# A nanobody against the acidic loop of a YchJ family protein

An aspartate, the middle of three along one loop, sits at the heart of this binding site, with aromatic residues and prolines to either side. The target is a YchJ family protein from Thiomicrospira, and the binder is a nanobody.

Target sequence: MLNSNNSLPKSSKGCACTSGKKYSDCCQPLHNKTQPALTAEALMRSRFSGFCLGLTDYLLKSWCDTTRPNDLDLTDQPNWLKLVIYQTHMGLEKHAIGTVEFGAFYQHGEKLEEMREISQFQRNSNGQWCYLSGEIIS

Starting nanobody: QVQLQESGGGLVQPGGSLRLSCAASGTTYSYGTMGWYRQAPGKERELVASINIFGIAKYAESVEGRFTISRDNVKNTLYLQMNSLKPEDTAMYYCRDNFFGSWGQGTQVTVSS

Folding the sequences together gives this model.
């Protein structure tokens, strides 16, 4: 664990993606590349926990080539508290594209605030899911 | 490398409004925090507002409640809506990309009766 922010997650035994699973049974195999994401939702959860853990290299490598930025600035991110998946469209093992609508919640003062996004996913040339783009709608 | 071009400045009366725009272009793309800064003659450049990749904004105390920063990822454009303008808001306004440390050339805002 290389992220100094990891000292504060309320679910210290659970995965930061708030799936209810332990990190080792959820996002860690994706972060350490022992398993690929099988669905768009799994990739999205792994990217959320990647933001929580400050895994810049993982985030960039899981971006689709056509939309990947050269650099990603995580210095101003909030303390993420939980993730809620509202809706998915396609994105299963048999599909080539998928979307995930989610809310990412963070503490701002005494209030719980939400960043809501509709994210688009597709297969890369190796057949693996990658993050294409997102629209923030909060 | 990114190129930044500000527009939307001008002369306005106290209490008036302006909307500044910053168009980003270039062969290299950075996804990171962007901000508006301002510099009045004889003063240091100061942060007015910033917005991160998640759409979360921060404001200088002197402008909070009056200014709104936003970004349009489709147009790759940063905005600053400035309402209830005061003479103290008179300054050259600059757009900045935090990753490259790039600045635009600035757009002048003058609030005078």
């Amino acid at each position: 664990m290389l992220n100094s922010n990891n000292s504060l997650p309320k679910s210290s035994k659970g995965c930061a993606c708030t799936s209810g699973k332990k990190y080792s049974d959820c996002c860690q195999p994706l972060h350490n590349k022992t398993q690929p994401a099988l669905t768009a939702e799994a990739l999205m959860r792994s990217r959320f926990s990647g933001f929580c853990l400050g895994l810049t290299d993982y985030l960039l490598k899981s971006w689709c080539d056509t939309t990947r930025p050269n650099d990603l600035d995580l210095t101003d991110q909030p303390n993420w508290l939980k993730l809620v998946i509202y809706q998915t469209h396609m994105g299963l093992e048999k599909h080539a594209i998928g979307t995930v609508e989610f809310g990412a919640f963070y503490q701002h003062g005494e209030k719980l605030e939400e960043m809501r996004e509709i994210s688009q996913f597709q297969r890369n040339s190796n057949g693996q899911w990658c993050y294409l783009s997102g629209e923030i709608i909060s | 490398q990114v190129q930044l071009q500000e527009s939307g400045g001008g002369l306005v009366q106290p209490g008036g409004s302006l909307r500044l725009s910053c168009a980003a272009s270039g062969t290299t793309y950075s996804y990171g925090t962007m901000g508006w800064y301002r510099q009045a003659p004889g003063k240091e450049r100061e942060l007015v507002a910033s917005i991160n990749i998640f759409g979360i904004a921060k404001y200088a105390e002197s402008v909070e409640g009056r200014f709104t920063i936003s970004r349009d990822n489709v147009k790759n454009t940063l905005y600053l809506q400035m309402n209830s303008l005061k003479p103290e808001d008179t300054a050259m306004y600059y757009c900045r990309d935090n990753f490259f440390g790039s600045w635009g050339q600035g757009t002048q805002v003058t609030v005078s009766s």

Numbering runs sequentially along each chain and follows no antibody scheme. The structures are models, and every effect on binding comes from a calculation rather than an experiment.

That aspartate is the target's D73, flanked by D71 and D76. The nanobody meets them with its three binding loops. CDR1 lies along the target's backbone, CDR2 reaches past D76 to a hydrophobic patch around P78 and W80, and CDR3 rests against D71. Each mutant is made from the parent, meaning the best design so far, and compared with it.

## CDR1 and CDR3 along the acidic loop

The edit N98->D replaces a CDR3 asparagine that only grazes the target's D73 and D76. Computed binding goes down sharply, and the model cannot settle on a placement for the mutant. The side chain hardly changes size, so the likely cause is repulsion between the new negative charge and the target's aspartates.

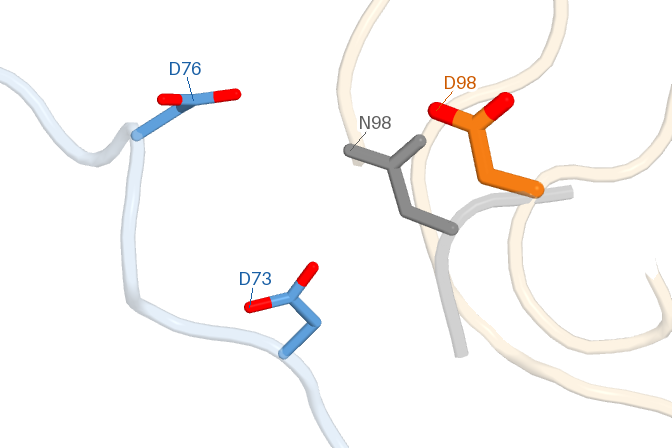
The edit N98->D, with the old side chain in gray, the new one in orange, and target residues D73 and D76 in blue. Each close-up shows one of several predicted models, with close polar atoms joined by dashes; the text goes by what most predictions agree on, which may be fewer bonds.

In CDR1, Y31->M changes a tyrosine that lies against the target's W63, P69 and L72 while its backbone hydrogen-bonds to the backbones of D71 and D73. This mutant is predicted to bind far more weakly, and no reliable complex emerges. A flexible methionine probably cannot replace the flat ring, which may also steady the backbone pairing.

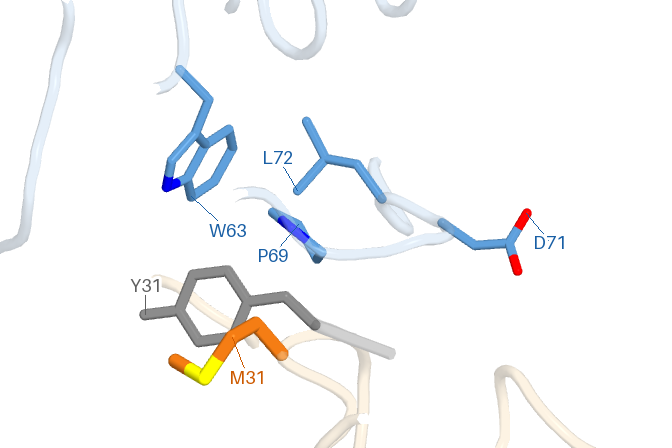
Y31->M laid onto the parent's pose, with target residues W63, P69, D71 and L72.

The nanobody's Y29 touches the target's P69 and shares a backbone hydrogen bond with N70. With Y29->L, computed binding goes down, so the tyrosine stays. The mutant's position on the target is uncertain, but in this parent the ring may help by covering P69, as aromatic rings often do with proline.

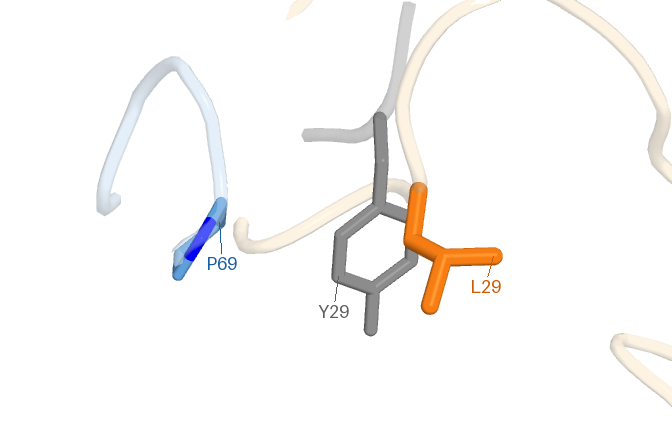
Y29->L laid onto the parent's pose, beside target residue P69.

The edit T33->P alters a CDR1 threonine that hydrogen-bonds through its backbone to the target's D73, and both touches and hydrogen-bonds to D76. The result is a large fall in computed binding, with no dependable model of the complex. Proline lacks both a backbone NH and a hydroxyl, and it restricts the chain's shape, so it plausibly disrupts these bonds.

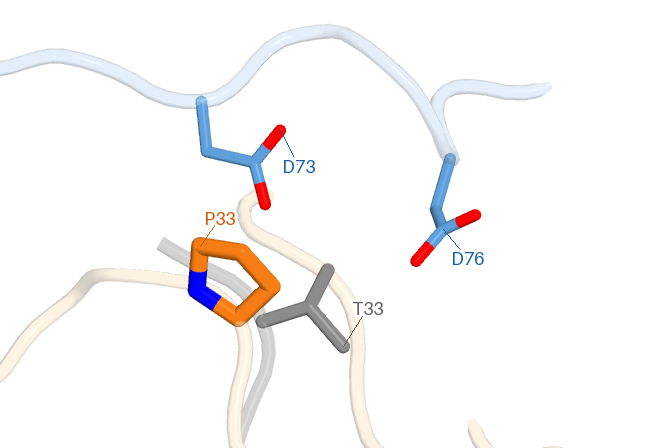
T33->P overlaid on the parent's pose, with target residues D73 and D76.

One mutant combines G32->E in CDR1 with F100->G in CDR3. In the parent, G32 brushes the target's D73 and F100 brushes D71. Predicted binding is much weaker, and the nanobody cannot be placed with confidence. Glutamate may be repelled by D73, or glycine may loosen CDR3, but the two effects cannot be separated.

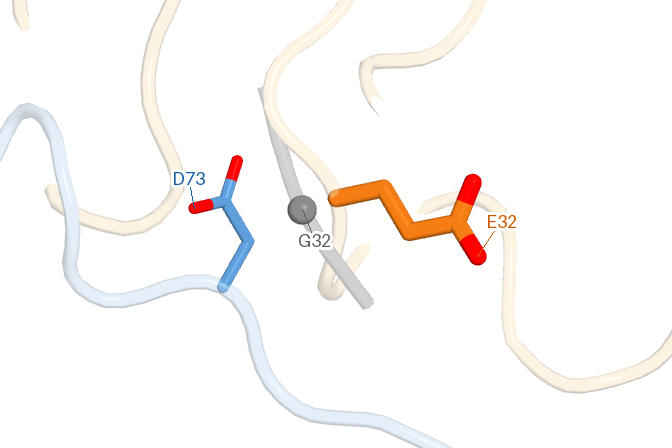
G32->E overlaid on the parent's pose, beside target residue D73.

S30->K puts a lysine in CDR1 where serine makes only faint contact with the target's D71. Computed binding goes down. The modelled complex is too uncertain to explain why, though the result suggests that a positive charge near this acidic loop is not enough in itself.

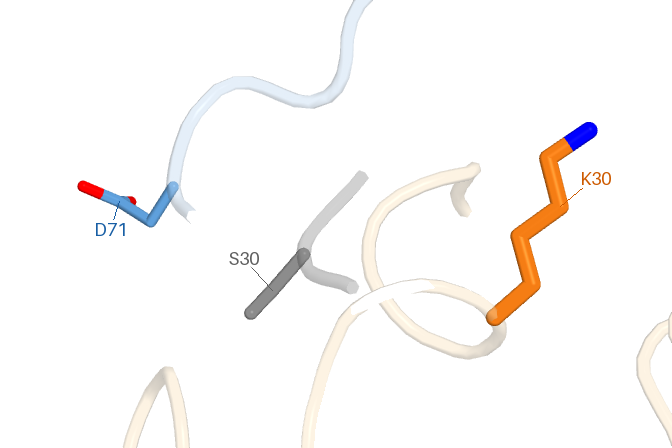
S30->K laid onto the parent's pose, beside target residue D71.

At the edge of the site, T28->S removes a methyl group from a CDR1 threonine resting against the target's N70. Computed binding is essentially unchanged, and the starting design remains the parent. Serine only skims N70, so the closer contact probably contributes little.

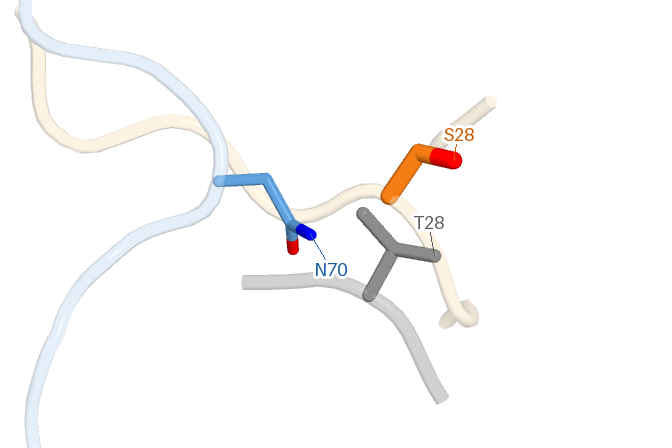
T28->S next to target residue N70.

## CDR2 and the hydrophobic patch

The nanobody's F54 nestles among the target's F51, Q77, P78, W80 and M115, and F54->W enlarges its ring. The mutant is predicted to bind about as tightly as the parent, which keeps its phenylalanine. Tryptophan retains all those neighbors and also reaches L74. The patch seems to have room for either aromatic residue without rewarding the extra surface.

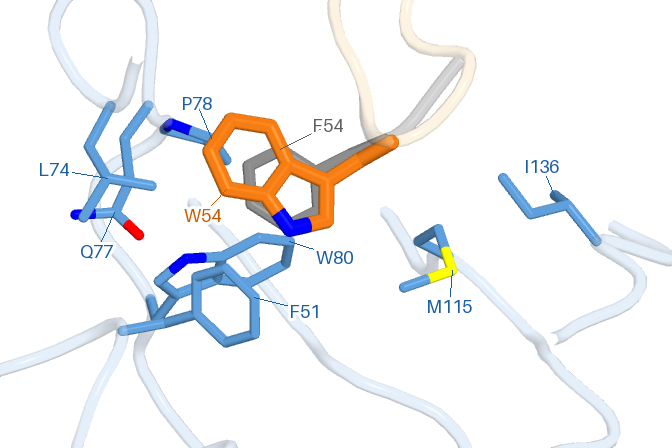
F54->W among target residues F51, L74, Q77, P78, W80, M115 and I136.

## The center of the site, around D73 and D76

G32->T gives a side chain to the CDR1 glycine that lightly touches the target's D73. Computed binding goes up by a wide margin, and this mutant becomes the parent. Threonine both presses against D73 and hydrogen-bonds to it. It probably fills a gap while offering the aspartate a polar partner, and it may also make CDR1 less flexible.

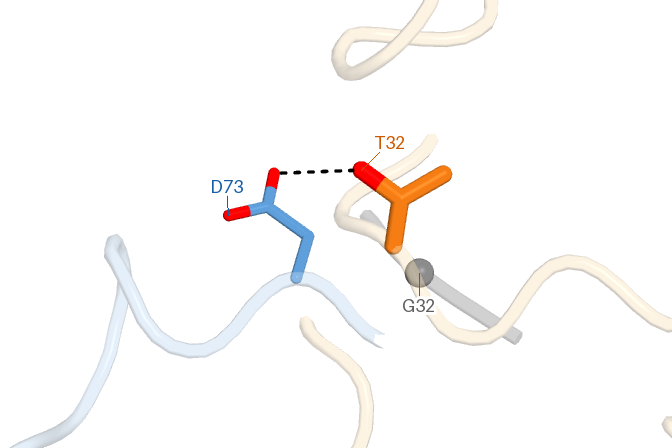
G32->T beside target residue D73.

With T32 in place, T33->V comes together with G55->N in CDR2. The parent's T33 touches and hydrogen-bonds to the target's D76, while G55 just reaches I136. The pair is predicted to bind more weakly and is not kept.

V33 lies against the target's D73 and T75, with a backbone hydrogen bond to D73, and N55 finds no lasting partner. Elsewhere in the nanobody, N98 gains a hydrogen bond to D73, but T32 and F99 no longer press against that aspartate, and Y31 loses its backbone bond to D71. Removing the hydroxyl at position 33 may shift the loop, although either edit could be responsible.

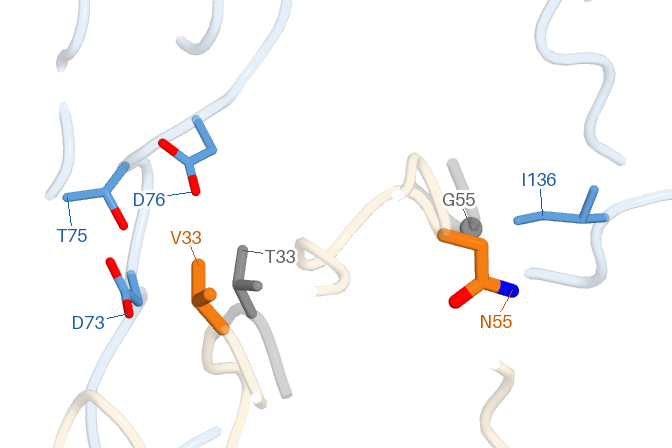
T33->V and G55->N, with target residues D73, T75, D76 and I136.

Another mutant carries T27->N in CDR1 and N52->H in CDR2. T27 has a glancing contact with the target's N70, whereas N52 sits against D76 and hydrogen-bonds to its backbone. Computed binding goes down steeply, so neither edit is carried forward.

N27 gains a backbone hydrogen bond to N70, and H52 keeps the D76 contacts while also reaching the target's P78. The nanobody's T33, however, stops resting against D76. The bulkier histidine might crowd this region, but the contacts do not explain so large a loss, and neither edit is tested alone.

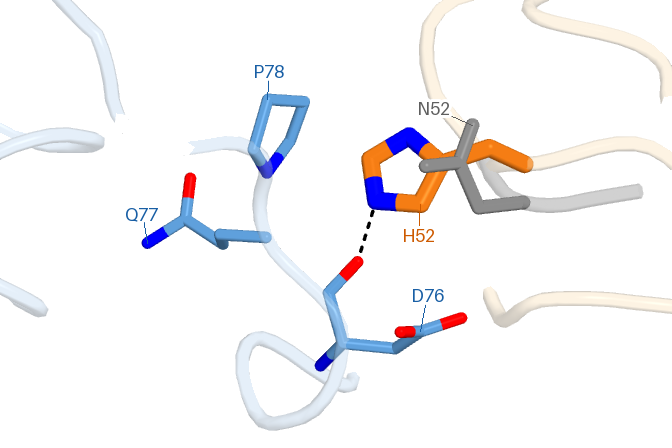
N52->H with target residues D76, Q77 and P78.

## The D71 side of the loop

Y31->W places a larger ring where the nanobody's tyrosine meets the target's W63, P69 and L72 and pairs with the backbones of D71 and D73. Much weaker binding is predicted. Tryptophan preserves all those contacts, yet its neighbor T32 loses the hydrogen bond to D73, perhaps because the bigger ring nudges CDR1. Taken with the methionine result, this suggests that position 31 depends on a particular size and shape.

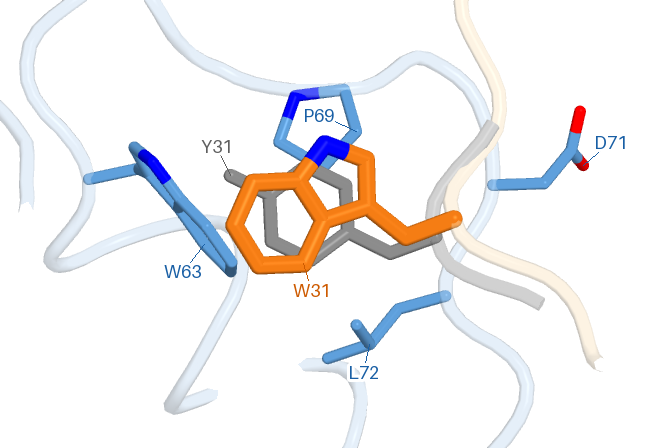
Y31->W among target residues W63, P69, D71 and L72.

The edits T32->V and F100->R are made together. T32 touches and hydrogen-bonds to the target's D73, and F100 makes marginal contact with D71. Computed binding goes up, and both edits pass into the new parent.

R100 forms a salt bridge with D71, while V32 stays against D73 without the hydrogen bond. The nanobody's T33 gives up its hydrogen bond to D76 and bonds to D73 through both backbone and side chain. Its Y31 loses the backbone bond to D71, and its Y29 leaves P69. The charge pairing is a plausible source of the gain, with valine preserving threonine's branched shape, but neither edit can be credited separately.

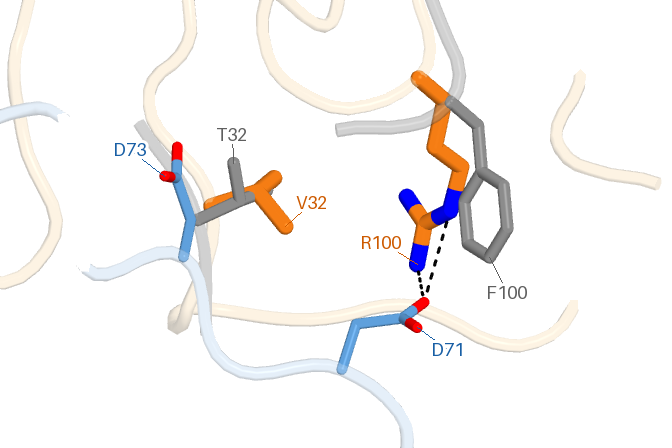
T32->V and F100->R, with target residues D71 and D73.

## Flanking positions in CDR2 and CDR1

I53->D replaces a CDR2 isoleucine in light contact with the target's F51, L72, D73 and L74. The mutant is predicted to bind far more weakly and has no well-defined placement, so isoleucine stays. An aspartate here would probably be shielded from water by hydrophobic neighbors and repelled by D73.

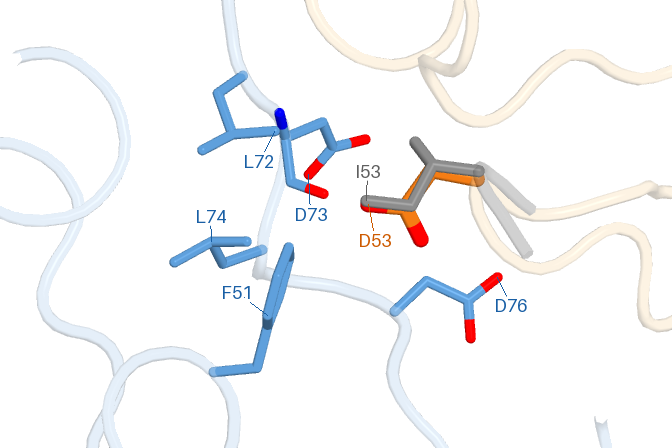
I53->D laid onto the parent's pose, with target residues F51, L72, D73, L74 and D76.

Y29->L is now made in the parent carrying V32 and R100, where Y29 has no consistent contact with the target. Computed binding goes up, and the leucine is kept. L29 has no regular partner either, and the nanobody's T33 no longer lies against D76, so the contacts do not explain the gain. The same edit lowers computed binding in the starting design, where Y29 touches the target's P69. The ring may become dispensable once that contact is gone.

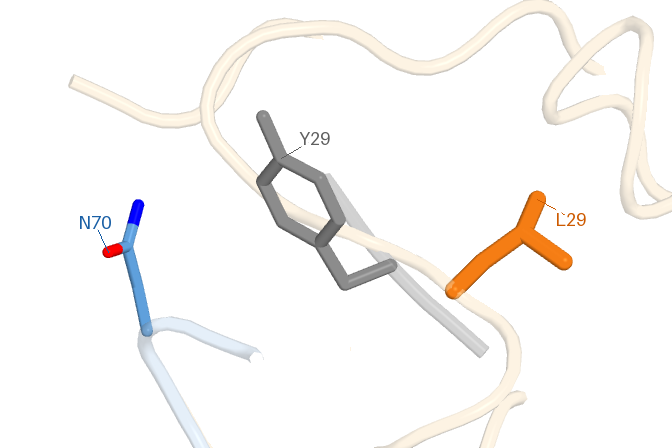
Y29->L near target residue N70.

## What this target wants from a binder

The best design overall carries Y29->L, G32->V and F100->R. It is predicted to bind far more tightly than the starting nanobody, and its interface is modelled with confidence.

Final nanobody: QVQLQESGGGLVQPGGSLRLSCAASGTTLSYVTMGWYRQAPGKERELVASINIFGIAKYAESVEGRFTISRDNVKNTLYLQMNSLKPEDTAMYYCRDNFRGSWGQGTQVTVSS

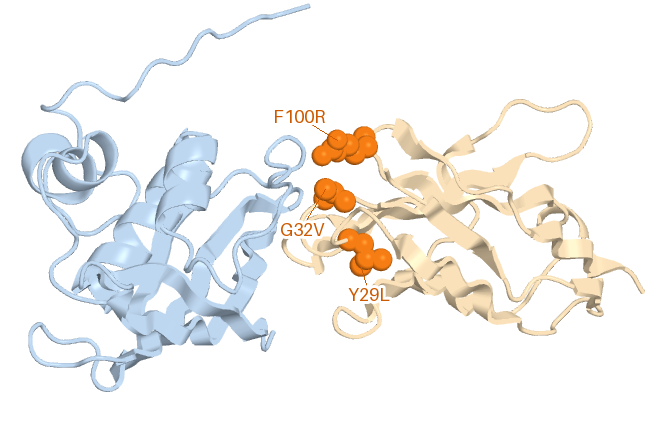
The whole final complex, with the target in pale blue, the nanobody in pale orange, and the side chains that differ from the start as orange spheres.

The predictions favor a CDR1 that fits closely along the acidic loop. Position 31 prefers tyrosine to methionine or tryptophan against the target's W63, P69 and L72. Position 32 suits a small branched residue, threonine or valine, against D73, and threonine at 33 supplies a backbone hydrogen bond to the same aspartate. In CDR3, F99 covers D71 and D73, while arginine at 100, favored together with V32, pairs with D71.

In CDR2, the predictions support phenylalanine or tryptophan at 54 for the hydrophobic patch. Around it, I53 lies against the target's D73, I56 meets P78 and Y106, N52 bonds to the backbone of D76, and K58 forms a salt bridge with D76. Positions 56 and 58 are never varied, so their preferences are unknown.

The predictions argue against acidic side chains facing the aspartates, most clearly at nanobody positions 53 and 98, and against proline at 33 or lysine at 30. At the rim, position 28 accepts serine or threonine, and leucine at 29 is favored only in the parent whose tyrosine has already left the target's P69.